# Redesigning a minibinder for a bacterial DNA repair protein

A tryptophan on a helix of the target, a bacterial DNA repair protein, marks the site studied here. Around it lie a tyrosine, an alanine and two valines, and beyond them stretches a polar surface rich in acidic side chains. A 93-residue helical minibinder covers both regions. All structures and outcomes described here come from computation, and none has been measured in an experiment.

Target sequence: MRLIATAIIAMLVLTGCQSAYYAAWEKVGVEKRDILVDRVENAKESQEDAQEEFSSALEAFSAVVAFEGGELEDVYNKLNSEYENSLSAANDVTDRIDKVESVAEALFDEWEDELDKYQNASLKRESTAKLRDTERRYSALIKTMRKAESRMAPVLSAFQDNVLYLKHNLNASAIGALQGELSTIQNDVDQLIEQMNSAIAESDAFIAAMSN

Starting binder: GGGSGDDEELEELREELREIIRELWILYKQAKELGIKAKQADELGDLLSQLVMLAAAPEINAEEFAKVAEKFMALYEKYVAKAKARKARKAAQ

Predicted structure:
Amino acid sequence: MRLIATAIIAMLVLTGCQSAYYAAWEKVGVEKRDILVDRVENAKESQEDAQEEFSSALEAFSAVVAFEGGELEDVYNKLNSEYENSLSAANDVTDRIDKVESVAEALFDEWEDELDKYQNASLKRESTAKLRDTERRYSALIKTMRKAESRMAPVLSAFQDNVLYLKHNLNASAIGALQGELSTIQNDVDQLIEQMNSAIAESDAFIAAMSN
Amino acid sequence: GGGSGDDEELEELREELREIIRELWILYKQAKELGIKAKQADELGDLLSQLVMLAAAPEINAEEFAKVAEKFMALYEKYVAKAKARKARKAAQ
Repeated sequence: MRLIATAIIAMLVLTGCQSAYYAAWEKVGVEKRDILVDRVENAKESQEDAQEEFSSALEAFSAVVAFEGGELEDVYNKLNSEYENSLSAANDVTDRIDKVESVAEALFDEWEDELDKYQNASLKRESTAKLRDTERRYSALIKTMRKAESRMAPVLSAFQDNVLYLKHNLNASAIGALQGELSTIQNDVDQLIEQMNSAIAESDAFIAAMSN
Repeated sequence: GGGSGDDEELEELREELREIIRELWILYKQAKELGIKAKQADELGDLLSQLVMLAAAPEINAEEFAKVAEKFMALYEKYVAKAKARKARKAAQ
């Protein structure tokens, strides 16, 4: 009973902290709309960074096809480093999308509540239309970003499996196994990058629309 | 001498802190335009959030505010210098 009550109280405190956080920023003159744009910019940047890391990892994995001798431990270290960099970039993408969603929900909730305060029916109608248009643009954006995000896990799993196998099998057999996986890995990375391009484009469109 | 108006003095201090935060927000956005790395932008943004909450606190810890603001400026200068150096190297290719 105390554990359930403690969890409920913690959730209420966290919600109140978020509201106080946005209110404090508003006192500075930075509105939820401004924070939303900033967070979409940050999410876009994290996807651009992730594209670079996944491309670098693919390049490293692809170089195994041309492996003509050398230290197998060097191959493992390079691939493991690229995997770790890709994982870090993926986590950043998830974090930044979560932050976009959080402020967008707070903005739309506040905007919806404020519609009831209008005395002027014409202005209320215009603001309602603007809210619905913004919600539609946001829905397209978040859907596209989450779709790209969802494509990262299969790629990361494939990277990890091959790195772990090589880690414990520093021999020609492990290199051969990795070479057998390269076409699948390349296809998955290519699809991921294409989805990320879509999310980056939607981010640019959303940012431009919020400026108007 | 002015015992009356302590609430007014506190609100004046808060507004001064808010003005500082506004200037740092501008610098933060400029740093991002100059191409600082994502992790560096996160770090600057976190410091800004700390400053915002310090200015909103029931009691103002001016010493802590100054410490965080100084850290923001030090990191800002460092990260912008690195971003400009990266641009200079790319332009020389």

The binder meets the target with its first two helices. Each design is made from the running best, initially the starting binder, and compared with it. Mutations always refer to the binder.

## Design 1: R22V

R22V is predicted to diminish binding. In the first helix, binder R22 lies against target V28 and hydrogen bonds to the backbone of target K27 and V28. Valine keeps the nonpolar contact but cannot make those bonds, and it may be too short to cover this edge of the site. The starting binder remains the running best.

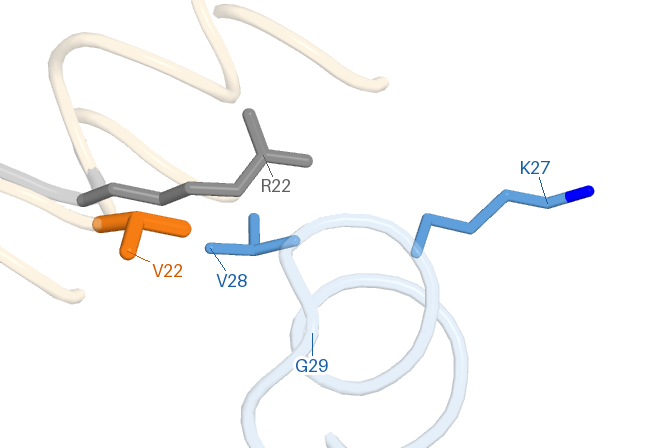
R22V beside target K27, V28 and G29, with the old side chain in gray, the new one in orange and target residues in blue. Dashes in these pictures mark polar contacts in a single prediction; the discussion ignores those that don't recur across predictions.

## Design 2: V52Y

With V52Y, predicted affinity decreases sharply. Binder V52, in the second helix, nestles against target A24 and W25. The tyrosine variant cannot be placed on the target with confidence, so its contacts are unknown. The ring is probably too bulky for this space, and valine stays.

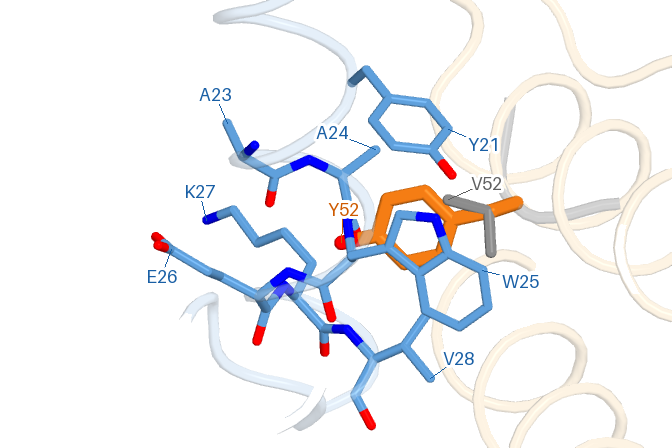
V52Y laid onto the earlier design's pose, near target Y21, A24, W25 and V28.

## Design 3: I21T

I21T ranks higher and becomes the running best. Threonine, smaller and more polar than isoleucine, touches target V28 from the first helix just as its predecessor does. Elsewhere, hydrogen bonds disappear between binder R22 and the target K27 backbone, and between the binder A38 backbone and target R96. These contacts do not explain the gain.

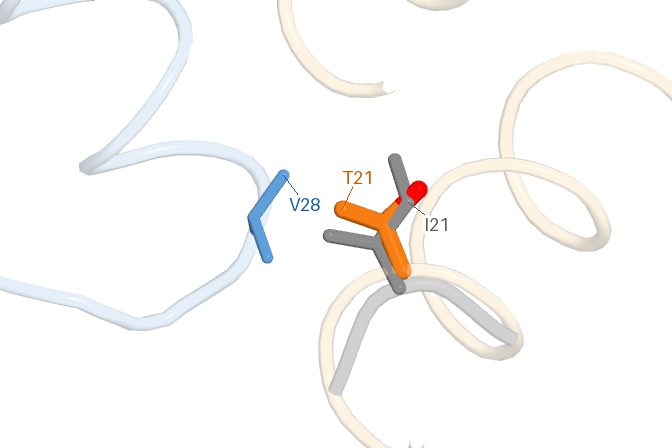
I21T next to target V28.

## Design 4: R18E/W25F

R18E/W25F is predicted to diminish binding greatly. Both positions lie in the first helix. Binder R18 rests against target K27 and V28, whereas glutamate reaches only V28. Binder W25 spans target W25, V30 and D38, and the smaller phenylalanine loses D38. Binder A38 gains a contact with target E45. Reduced coverage might contribute to the drop, but neither mutation can be singled out, and both are discarded.

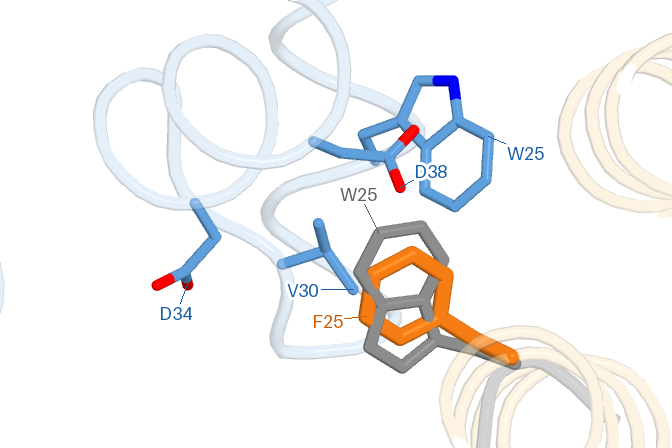
W25F among target W25, V30, D34 and D38.

## Design 5: A38L

Predicted affinity increases with A38L. Binder A38, in the second helix, only grazes target E45 and D49. Leucine settles against target N42, E45, S46 and R96, and its backbone hydrogen bonds to E45. Even charged residues have nonpolar carbons along their side chains, and leucine likely helps by covering them. The running best now carries I21T/A38L.

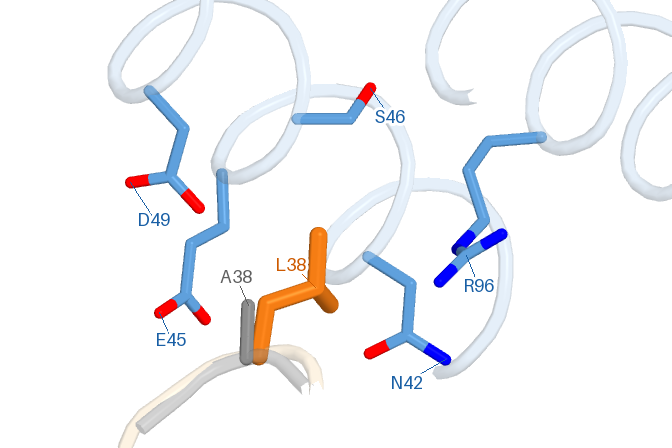
A38L with target N42, E45, S46, D49 and R96.

## Design 6: R18K

R18K ranks lower. Lysine keeps the positive charge and, like arginine, lies against target K27 and V28, while binder A56 picks up a contact with target A24. Nothing in these contacts accounts for the decline, a reminder that a conservative substitution can still have a cost. Arginine is retained.

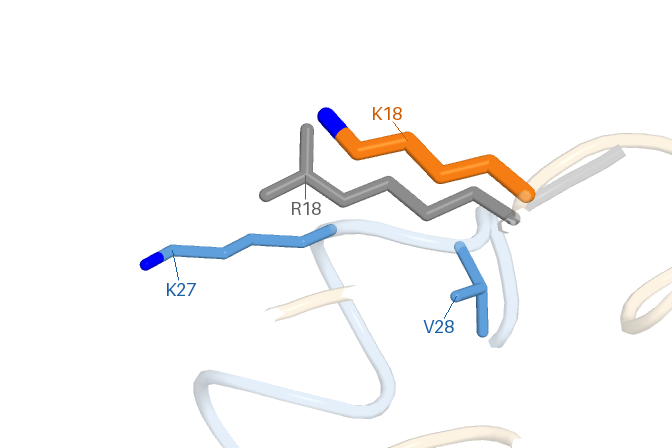
R18K alongside target K27 and V28.

## Design 7: L38V/L48I

The pair L38V/L48I is predicted to diminish binding. Valine at binder position 38 still touches target E45 and S46, but loses N42, R96 and the backbone hydrogen bond to E45. Isoleucine at binder position 48, also in the second helix, preserves leucine's contact with target W25. The shorter reach of valine is the more visible explanation, though isoleucine may contribute. Both leucines stay.

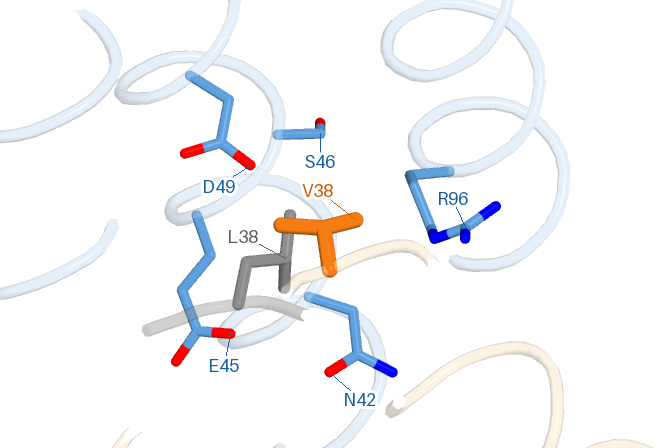
L38V facing target N42, E45, S46, D49 and R96.

## Design 8: V52L

V52L leaves predicted affinity about the same. In the running best, binder V52 touches target A24, W25 and V28. Leucine keeps these and adds target Y21, while binder T21 gains target W25. The position seems to have room for a slightly larger aliphatic group, though not for tyrosine. The added contacts bring no clear benefit, so valine is kept.

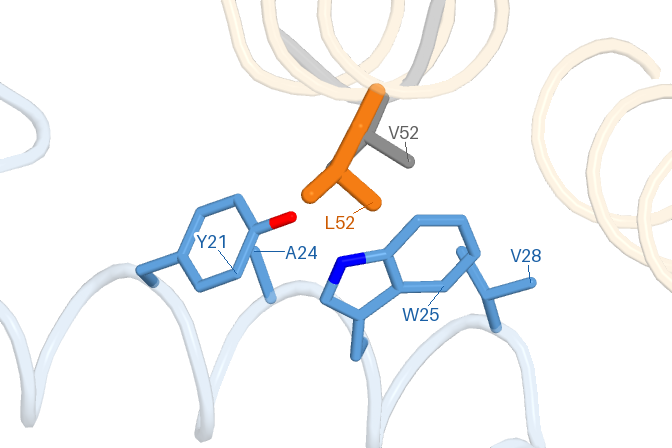
V52L with target Y21, A24, W25 and V28, the old binder laid onto the new pose.

## Design 9: R18G

Predicted affinity decreases with R18G. Lacking a side chain, glycine loses target K27 and only brushes V28. Binder V52 also loses target V28, although binder A56 gains target A24. Thinner coverage and glycine's tendency to loosen helices are plausible causes, but neither would explain the earlier result with lysine. The running best is unchanged.

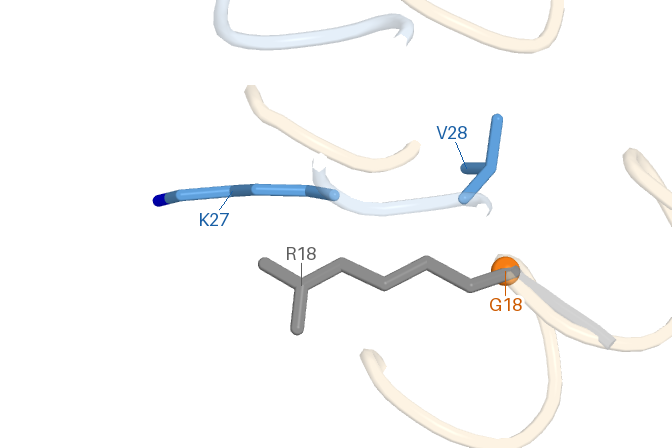
R18G near target K27 and V28.

## Design 10: L38A/S49W

L38A/S49W ranks lower. Alanine at binder position 38 touches target E45 and makes backbone hydrogen bonds to target D49 and R96, but gives up leucine's broad contact. In the second helix, binder S49 hydrogen bonds to target Y21, and tryptophan trades that bond for contact with target Y21, A24 and W25. Binder K32 also comes to rest against target E41.

Undoing the favorable A38L could be enough to explain the result, so the tryptophan's own effect is unknown. Neither mutation is kept.

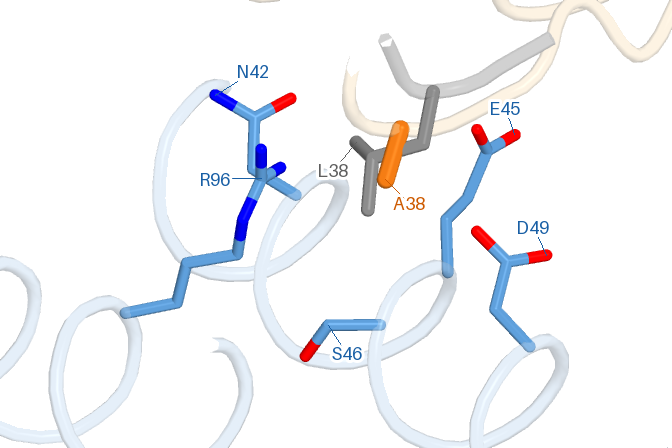
L38A amid target N42, E45, S46, D49 and R96.

## Design 11: K29Y/L38Q

With K29Y/L38Q, predicted affinity falls steeply. Binder K29, in the first helix, forms salt bridges with target D38 and E41, whereas tyrosine offers only a hydrogen bond to E41. Glutamine at binder position 38 still meets target E45, S46 and R96 and hydrogen bonds to the S46 backbone, but loses N42 and the bond to E45. Losing a positive charge beside acidic residues and replacing a nonpolar side chain could both hurt. The pair is dropped.

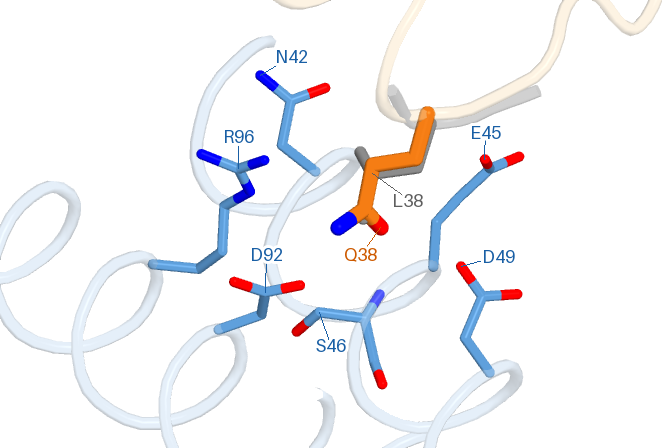
L38Q with target N42, E45, S46, D49, D92 and R96.

## Design 12: Y28R

Y28R ranks about level with the running best. From the first helix, binder Y28 leans on target D38 and hydrogen bonds to it. Arginine forms a salt bridge there instead, but neighboring binder K29 loses its bridges to target D38 and E41. The new charge appears to displace existing pairings, leaving no net gain. Tyrosine stays.

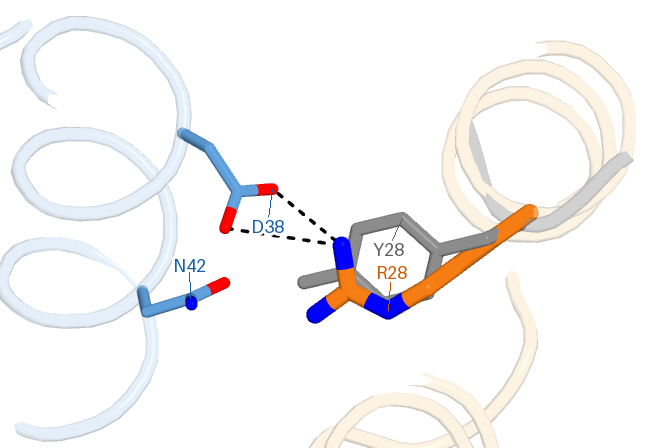
Y28R beside target D38 and N42.

## Design 13: Y28F/K32E

Y28F/K32E is predicted to diminish binding. Phenylalanine lacks the hydroxyl that bonds to target D38 and scarcely reaches that residue. One helical turn along, binder K32 forms salt bridges with target D38 and E41 and a hydrogen bond to N42. Glutamate loses these and sets a negative charge beside both acids. Repulsion is a likely cause, though the two effects cannot be separated. Neither mutation is carried forward.

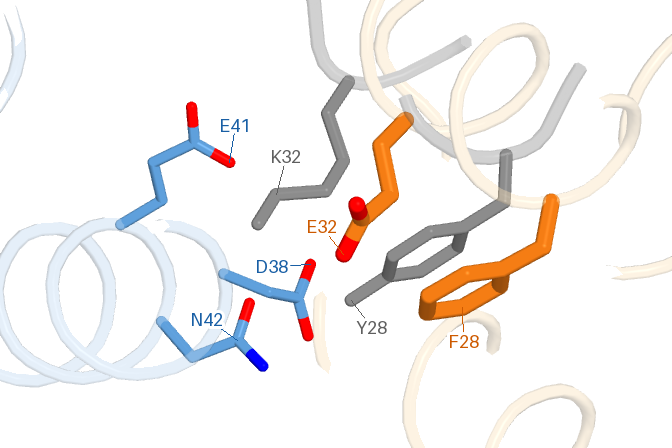
Y28F/K32E opposite target D38, E41 and N42.

## Design 14: S49D/V68I

S49D/V68I is predicted to boost binding. Where serine hydrogen bonds only to target Y21, aspartate bonds to both Y21 and W25 and also lies against Y21. Its carboxylate is a natural acceptor for a tyrosine hydroxyl and a tryptophan NH. Binder T21 gains target W25, while binder V52 loses target V28.

Binder position 68, in the third helix, has no lasting target contact as either valine or isoleucine. Aspartate thus offers the more direct explanation, but an indirect effect of V68I cannot be excluded. Both join the running best.

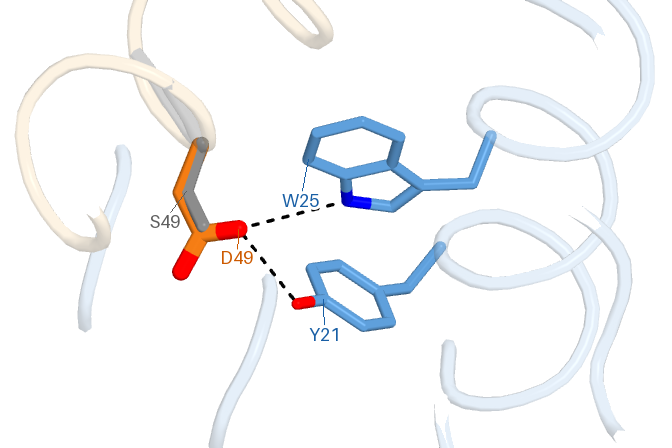
S49D with target Y21 and W25, the old binder laid onto the new pose.

## Design 15: R22Y

Predicted affinity is essentially unchanged by R22Y. Binder R22 now simply rests on target V28, and tyrosine extends this contact to G29 and V30 in the target loop. Binder K32 gains a hydrogen bond to the target D38 backbone and binder V52 regains target V28, while binder T21 loses target W25. Set beside R22V, this suggests that reach matters more than charge here. Arginine is retained.

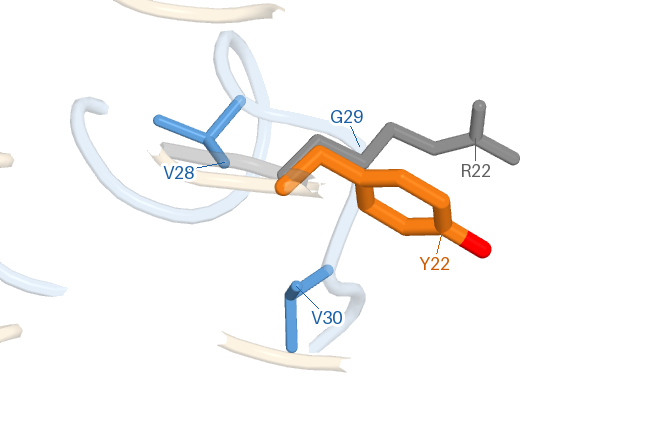
R22Y against target V28, G29 and V30.

## Design 16: R18E/W25Y

R18E/W25Y neither raises nor lowers predicted affinity appreciably. Glutamate removes the positive charge of binder R18 from beside target K27, but also loses contact with that residue, keeping only V28. Tyrosine at binder position 25 holds target W25 and V30 and loses D38. Binder V52 regains target V28.

The mutated residues make the same contacts as in the much poorer R18E/W25F, so lost coverage alone cannot explain that result. The tyrosine hydroxyl may matter, but the running best has also changed in between. This pair is not kept.

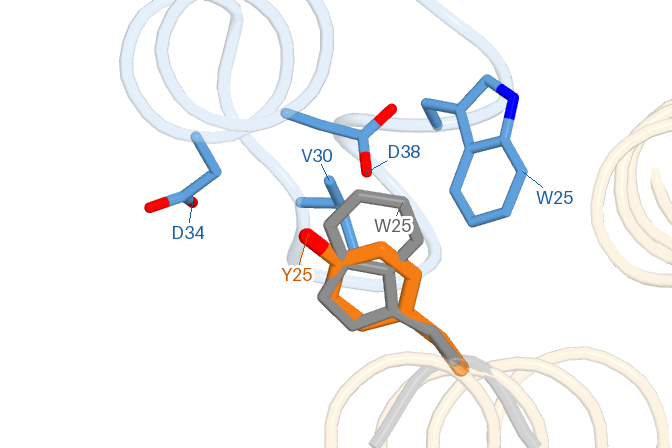
W25Y among target W25, V30, D34 and D38.

## What the target wants from a binder

The overall best is design 14, carrying I21T/A38L/S49D/V68I. It ranks far higher than the starting binder, and its interface is predicted with confidence.

Final binder: GGGSGDDEELEELREELREITRELWILYKQAKELGIKLKQADELGDLLDQLVMLAAAPEINAEEFAKIAEKFMALYEKYVAKAKARKARKAAQ

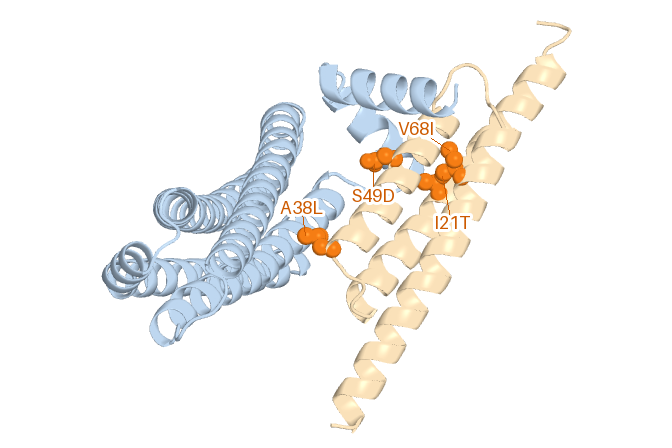
The whole final complex, with the target in pale blue, the binder in pale orange and side chains that differ from the start as orange spheres.

Around target W25, the predictions favor a close-fitting ring of binder T21, W25, L48 and V52. Threonine outranks isoleucine at position 21, and position 52 accepts valine or leucine. Binder D49 adds hydrogen bonds to target Y21 and W25, although its benefit is seen only together with V68I. Near target V28, a large side chain such as arginine or tyrosine suits binder position 22. Arginine is the best-supported choice at position 18, for reasons the contacts leave unclear.

On the polar surface, the predictions favor positive charges at binder positions 29 and 32, facing target D38 and E41, and a hydrogen bond donor at position 28. Leucine is preferred at position 38, where it covers target N42, E45, S46 and R96. Binder K39 and D42 form salt bridges with target D92 and R96 respectively, but neither is varied here.

The predictions argue against tyrosine at binder position 52, valine at 22, and lysine or glycine at 18. Evidence from paired mutations also cautions against phenylalanine at 25 or 28, losing the positive charge at 29, placing an acid at 32, and making position 38 smaller or more polar.